Designing a minibinder for HypA

The target is the bacterial hydrogenase maturation factor HypA. All structures and binding outcomes here are computer predictions, not measurements.

Target sequence: MHELSIAQSLLDIVLEESERHRLKKICLIRLQVGEMAAVVPEALNFCFETLSESTVAKGAALEIETLPVVARCSECRLSFQVENQSFLCPECGYPALEMVSGRELSIVSIEGETGDRDDSDQCSSGSQHPSSE

Starting binder: GKVIKLHYYIPDPENEYFNRRLYLTYLLPNLKELIDRAKARGDEREVAYLMALYRRVKAQLAEEEEEYRRRRQ

The predicted pose of the binder on its target:
């Protein structure tokens, strides 16, 4: 499964940025994932929870925004949202071969505590996504 | 909490190659359905166009598979 590899790459970026910004704990990570990125959100959550267990990202919630597939017709250059796996251009009727969006796999933001030894500024308000009990 | 905006892609070359193959694999069944519908309408020009496009996509998929094998050496 690619989700383990994705989760490792995600963790590496998050830890690097947490050091750069002096975060002591990471509570929330916002992702954008395209509908055709071939990522199962529940599997990604599980892999990330496992990999992050002994890090400042332990217990961080993944908030995943799914982005629609947008294609562009090479014949008439119209950009349109793909529905029901139909890549037909609504203007000229030919299949679109260019995908403008729908394969995103990106980190939008992280939220954490700088906590310069400050225990009162915690990010405990995030709700957890489904995970194994 | 402090929010840090990043706008980073998650680097995974295997994921990007896998996603491209998935796009091409989706497109082939889509084209087959369109060809079948065009045949049912008797639209011979559309059938010929879609068949040519189908062959191009199959060729691109075969090239993606060959490139993937090379990267695994």
């Amino acid at each position: 499964m690619h989700e383990l590899s994705i989760a490792q790459s995600l963790l590496d970026i998050v830890l690097e940025e947490s050091e750069r910004h002096r975060l002591k704990k990471i509570c929330l990570i916002r992702l954008q994932v395209g509908e055709m990125a071939a990522v199962v959100p529940e599997a990604l959550n599980f892999c990330f929870e496992t990999l992050s267990e002994s890090t400042v990202a332990k217990g961080a919630a993944l908030e995943i925004e799914t982005l629609p597939v947008v294609a562009r017709c090479s014949e008439c250059r119209l950009s349109f949202q793909v529905e029901n796996q139909s890549f037909l251009c609504p203007e000229c009727g030919y299949p679109a071969l260019e995908m403008v969006s729908g394969r995103e796999l990106s980190i939008v933001s992280i939220e954490g505590e700088t906590g310069d030894r400050d225990d009162s500024d915690q990010c405990s308000s995030g709700s957890q996504h489904p995970s194994s009990e | 909490g402090k929010v840090i905006k990043l706008h980073y892609y998650i680097p995974d070359p295997e994921n990007e190659y896998f996603n491209r193959r998935l796009y091409l694999t989706y497109l082939l069944p889509n084209l087959k359905e369109l060809i079948d519908r065009a045949k049912a309408r008797g639209d011979e020009r559309e059938v010929a166009y879609l068949m040519a496009l189908y062959r191009r996509v199959k060729a691109q998929l075969a090239e993606e598979e060959e490139e993937y094998r090379r990267r695994r050496q």

The 73-residue binder pairs its opening strands with the target's strand from Leu105 to Gly112. Its first helix lies across target Met36, Phe87, Leu97 and Met99. Each variant is compared with the parent sequence, the best design so far. Swapped residues are the binder's, and the residues they contact are the target's.

1. Asn19, in the first helix, touches Ala37 and hydrogen-bonds to its backbone. Is binding diminished in the N19Q variant? Prediction: No, it is enhanced. Gln19 still touches Ala37 but now meets Arg103 and bonds to its backbone, probably thanks to its extra length. This becomes the parent sequence.

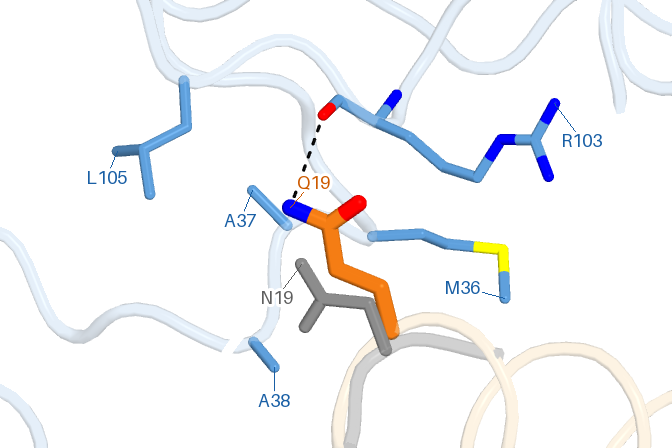
N19Q near target Ala37 and Arg103, with the old side chain gray, the new one orange and target residues blue. Each close-up shows one of several predicted models, with close polar atoms joined by dashes; the text counts only contacts that most of the models share.

2. In the binder's loops, Gly1 grazes Glu111, Lys2 pairs backbones with Gly112, and Asp12 contacts Ile6 and hydrogen-bonds to Ser5. Is G1A/K2E/D12Y better, worse or a tie? Prediction: Tie. Ala1 touches Glu111, Glu2 adds Thr114, and Tyr12 trades the Ser5 bond for packing that extends to His2. Gains and losses may cancel, and the parent stays.

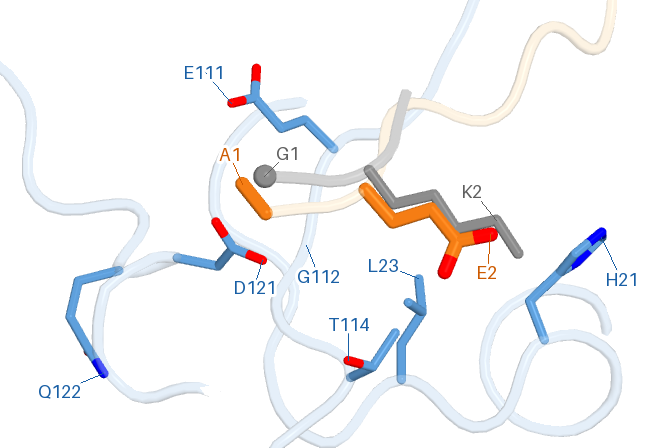
K2E and G1A near target Glu111, Gly112 and Thr114.

3. In the second strand, His7 and Tyr8 pair with Ile107's backbone, and Tyr8 also touches Ile13 and hydrogen-bonds to Glu17. Pro13 has no lasting contact. Is H7N/Y8R/P13I affinity-enhancing, affinity-reducing or affinity-neutral? Prediction: Affinity-enhancing. Asn7 adds backbone pairing with Val108, Arg8 forms salt bridges with Glu16 and Glu17, and the binder's new Ile13 stays clear. Charge matching plausibly helps, though no swap is isolated. All three carry forward.

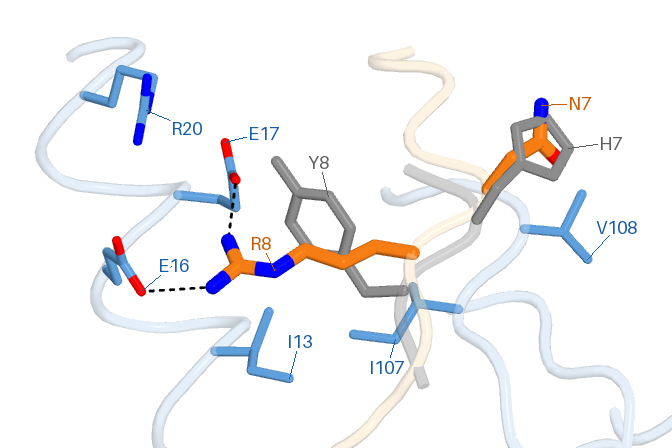
Y8R and H7N near target Glu16, Glu17, Ile107 and Val108.

4. Tyr26, in the first helix, rests on Gln85 and Phe87, while Leu50, in the second, has no stable contact. Does Y26I/L50F diminish binding? Prediction: No, it enhances it. Ile26 keeps the same partners and Phe50 reaches Tyr94. The added aromatic contact may help, but either swap could be responsible. Both are kept.

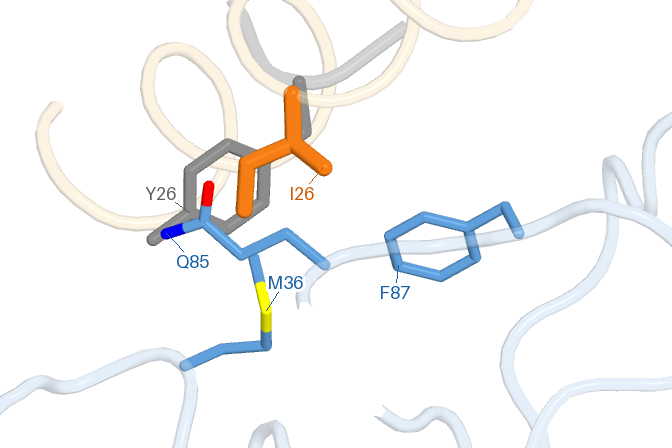
Y26I near target Met36, Gln85 and Phe87.

5. Lys2 holds Gly112 through its backbone. Would you tag K2P better, worse or tie? Prediction: Tie. Pro2 preserves the bond and touches Thr114, while binder Gly1 loses a bond to Glu111. The side chain here seems to matter little, and the parent is unchanged.

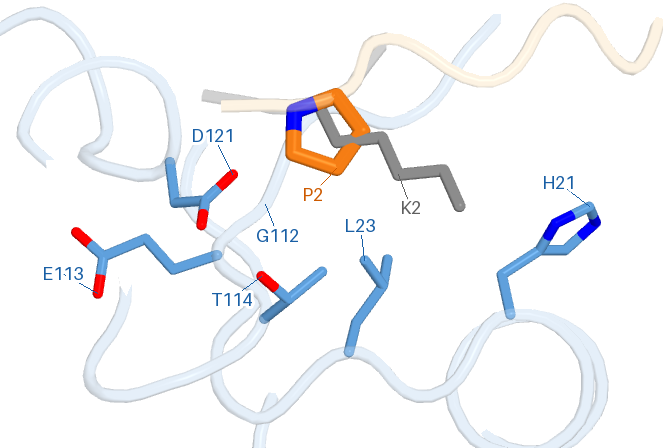
K2P near target Gly112 and Thr114.

6. Lys2 pairs with Gly112. In the first helix, Phe18 touches His2, Ala37 and Ala38, while Tyr23 lies against Phe87 and Met99 and bonds to Ala96's backbone. Does K2P/F18R/Y23F enhance affinity, reduce it or leave it unchanged? Prediction: Affinity-enhancing. Pro2 again touches Thr114, Arg18 hydrogen-bonds to His2, and Phe23 nestles among Met36, Phe87, Leu97 and Met99. Shedding the hydroxyl may suit this oily patch. Since K2P alone tied, the gain probably involves one or both helix swaps. All three join the parent sequence.

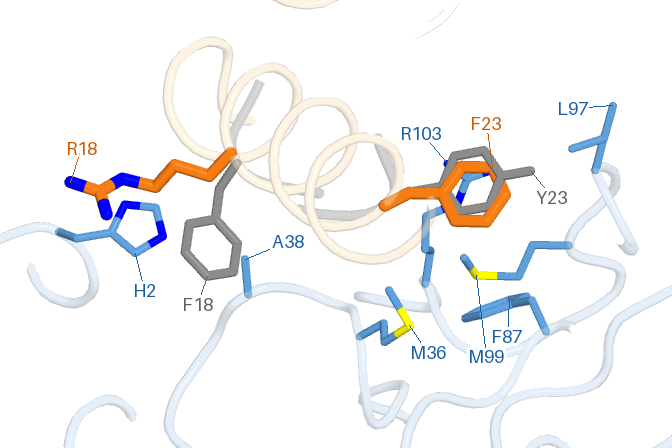
Y23F and F18R near target His2, Met36, Phe87, Leu97 and Met99.

7. Asp12 bonds to Ser5. In the second helix, Tyr49 bonds to Glu75 and touches Tyr94, and Leu53 meets Leu97. Is binding diminished in D12L/Y49R/L53I? Prediction: Yes, diminished. Leu12 touches Ser5 and Ile6 without hydrogen bonding, and binder Pro11 loses its bond to Ser9. Arg49 salt-bridges Glu75 and bonds to Tyr94, while Ile53 retains Leu97. Weaker loop anchoring may be the cost. The parent stands.

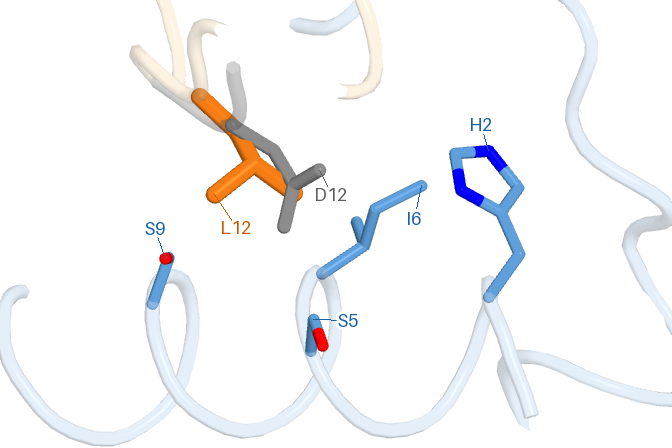
D12L near target Ser5, Ile6 and Ser9.

8. Asp12 and Tyr49 bond to Ser5 and Glu75 respectively, and Leu22, in the first helix, touches Met36. Is D12L/L22M/Y49R better, worse or a tie? Prediction: Worse. Met22 adds Ala38 and Arg49 salt-bridges Glu75, but the bonds to Ser5 and Ser9 vanish again. The shared D12L and Y49R are likely culprits, though they cannot be separated. None is kept.

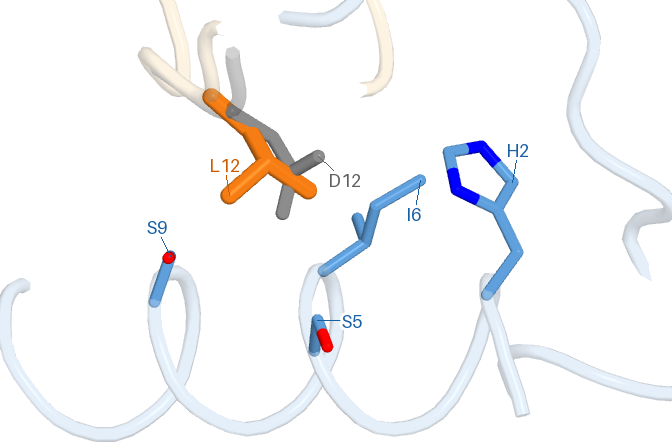
D12L beside target His2, Ser5, Ile6 and Ser9.

9. Lys5, in the first strand, only brushes Val108 and Ser109. Asn30, in the first helix, lies along Ser86 to Leu88 and bonds to the backbones of Gln85 and Phe87. Is K5S/N30S affinity-enhancing, affinity-reducing or affinity-neutral? Prediction: Affinity-reducing. Ser5 in the binder remains marginal, and Ser30 retains only Leu88. Serine is probably too short to bridge to this loop's backbone. The parent stays.

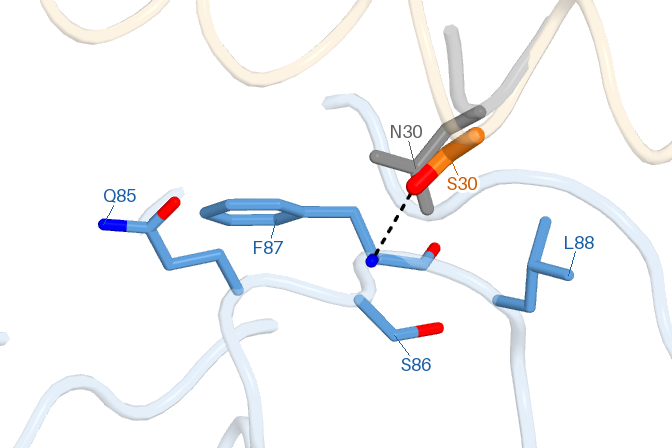
N30S near target Gln85, Ser86, Phe87 and Leu88.

10. Glu14, early in the first helix, skims His2, and Phe23 fills the hydrophobic patch. Does E14K/F23L diminish binding? Prediction: Yes, it does. Lys14 has no lasting contact, and Leu23 keeps Met36 and Phe87 but loses Leu97 and Met99. Leucine likely covers too little surface. Both swaps are dropped.

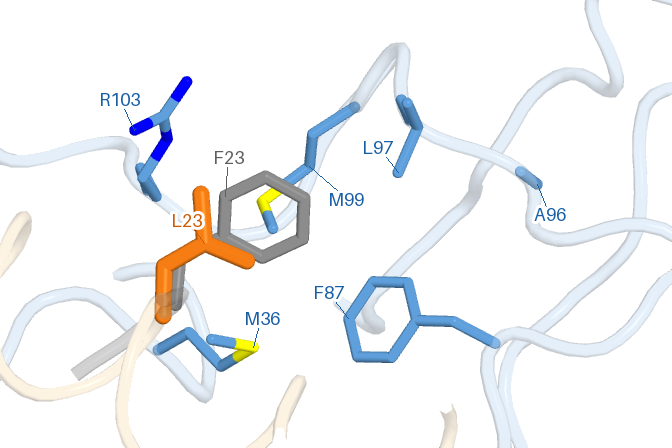
F23L near target Met36, Phe87, Leu97 and Met99.

11. Asn15, in the first helix, touches Ile6 and bonds to His2 and Ala37's backbone. Would you tag N15Q better, worse or tie? Prediction: Tie. Gln15 keeps Ile6 and the Ala37 bond while exchanging His2 for Leu105. Either amide appears to fit, and the parent is retained.

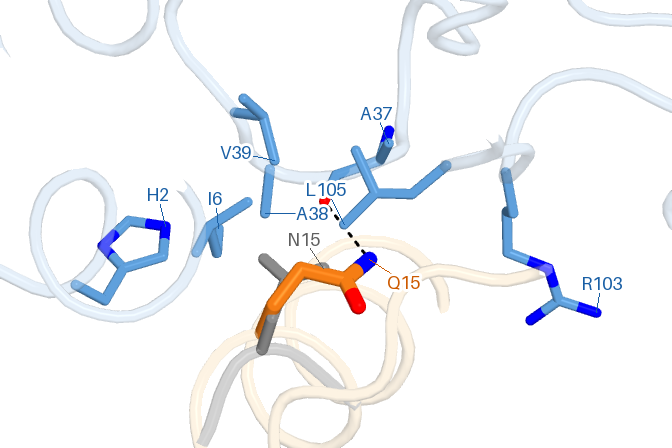
N15Q near target His2, Ile6, Ala37 and Leu105.

12. Phe23 contacts Met36, Phe87, Leu97 and Met99. Is F23S affinity-enhancing, affinity-reducing or affinity-neutral? Prediction: Strongly affinity-reducing. Ser23 hydrogen-bonds to Arg103 but abandons the patch, and binder Leu27, Phe50 and Leu53 also lose contacts. This lone swap suggests that the ring supports the surrounding interface. The parent keeps Phe23.

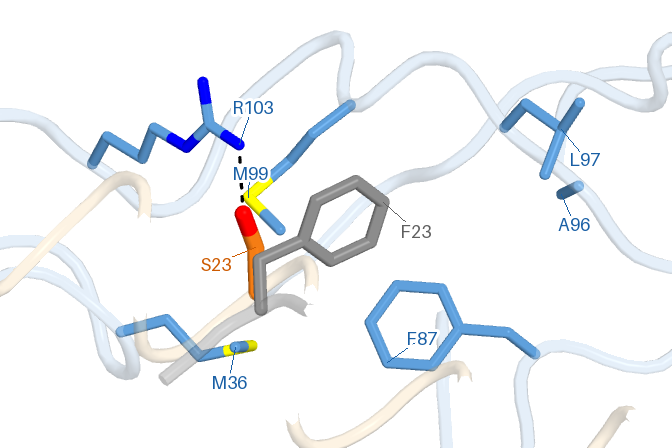
F23S near target Met36, Phe87, Leu97, Met99 and Arg103.

13. Arg8 salt-bridges Glu16 and Glu17, Glu14 grazes His2, and Gln19 touches Arg103 and bonds to Ala37's backbone. Is binding diminished in R8F/E14Q/Q19W? Prediction: Yes, greatly. Phe8 touches Ile13 and Glu17 without salt bridges, and Gln14 stays peripheral. Trp19 meets Met36, Met99 and Arg103, but both it and binder Asn15 lack the Ala37 bond. The new packing apparently cannot replace these polar links. The parent stands.

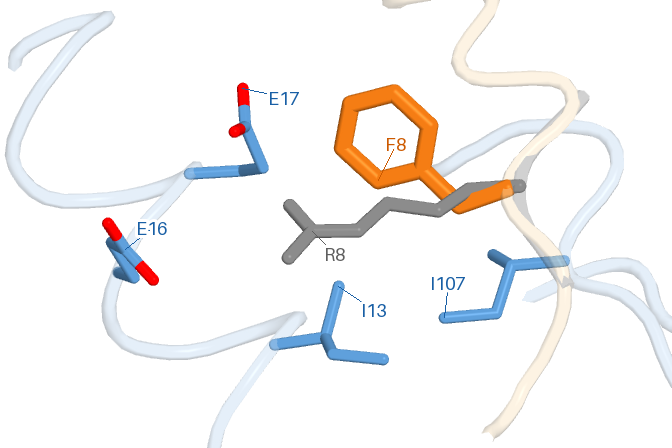
R8F near target Ile13, Glu16, Glu17 and Ile107.

14. Pro2 contacts Gly112 and Thr114, Lys5 skims Val108 and Ser109, and Gln19 bonds to Ala37. Is P2I/K5I/Q19W better, worse or a tie? Prediction: Much worse. Ile2 adds target Leu23 and Ile5 remains marginal. Trp19 packs as before, and the Ala37 bonds from binder positions 15 and 19 disappear again. The repetition points to tryptophan's bulk, although Q19W is never tested alone. Nothing carries forward.

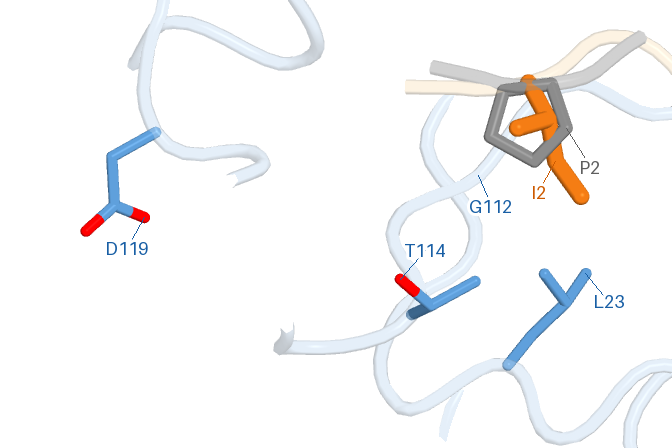
P2I near target Leu23, Gly112 and Thr114.

15. Phe23 occupies the hydrophobic patch, and Leu31, further along its helix, touches Pro95. Does F23L/L31K enhance affinity, reduce it or leave it unchanged? Prediction: Strongly affinity-reducing. The binder's Leu23 only grazes Leu97, and Lys31 has no stable contact. The drop exceeds that of E14K/F23L, so putting a charge at 31 may compound the loss of the ring. The parent stays.

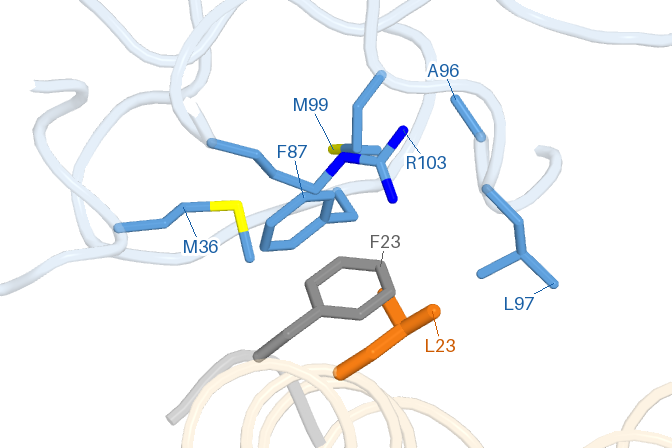
F23L beside target Met36, Phe87, Leu97 and Met99.

16. Leu6, between the strands, touches Glu17 and Ile107 and pairs backbones with Val108. Glu14 skims His2, and Phe23 covers the patch. Is binding diminished in L6K/E14T/F23G? Prediction: Yes, sharply. Lys6 keeps the backbone bond but loses its packing and sits near the like-charged Arg20, while binder Asn7 loses its strand pairing. Thr14 has no lasting contact, and Gly23 hardly reaches Met36. Both the strand and helix interfaces probably suffer. The parent stands.

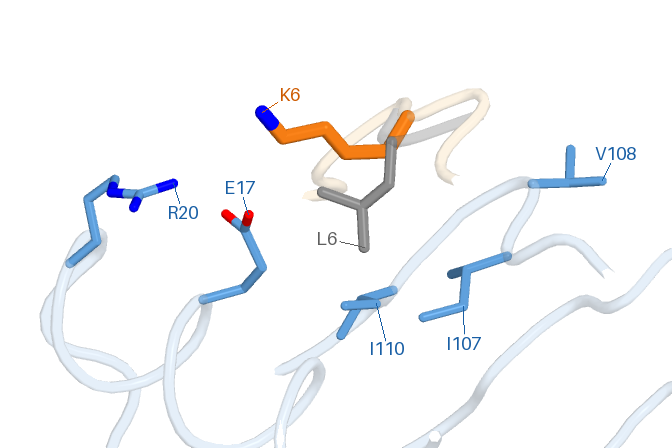
L6K near target Glu17, Arg20, Ile107 and Val108.

The best design overall is variant 6, which carries K2P, H7N, Y8R, P13I, F18R, N19Q, Y23F, Y26I and L50F. It is predicted to bind far better than the start, with a confidently modelled interface.

Final binder: GPVIKLNRYIPDIENEYRQRRLFLTILLPNLKELIDRAKARGDEREVAYFMALYRRVKAQLAEEEEEYRRRRQ

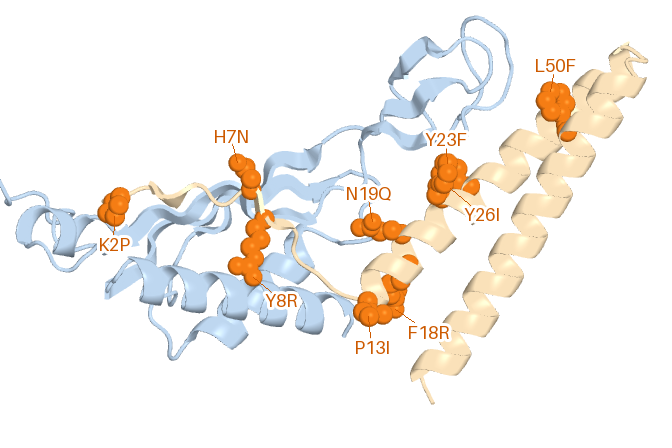
The final complex, with the target pale blue, the binder pale orange and side chains that differ from the start as orange spheres.

The predictions favor a binder that pairs backbones with target Leu105 to Gly112, using hydrophobic side chains at binder positions 4, 6 and 10 and an arginine at 8 facing target Glu16 and Glu17. The clearest preference is an aromatic ring at binder 23, with phenylalanine covering target Met36, Phe87, Leu97 and Met99. Nonpolar residues at binder 26, 27, 31, 50 and 53 extend that surface toward target Tyr94 and Pro95.

Around these, the favored binder offers hydrogen-bonding side chains: Asp12 toward target Ser5, an amide at 15 and Gln19 near target Ala37, and Asn30 toward the target backbone at Gln85 and Phe87. Binder position 2 appears tolerant. The predictions argue against smaller residues at 23 and, less certainly because those swaps came in combinations, against tryptophan at 19, serine at 30, lysine at 6 or 31, and D12L together with Y49R.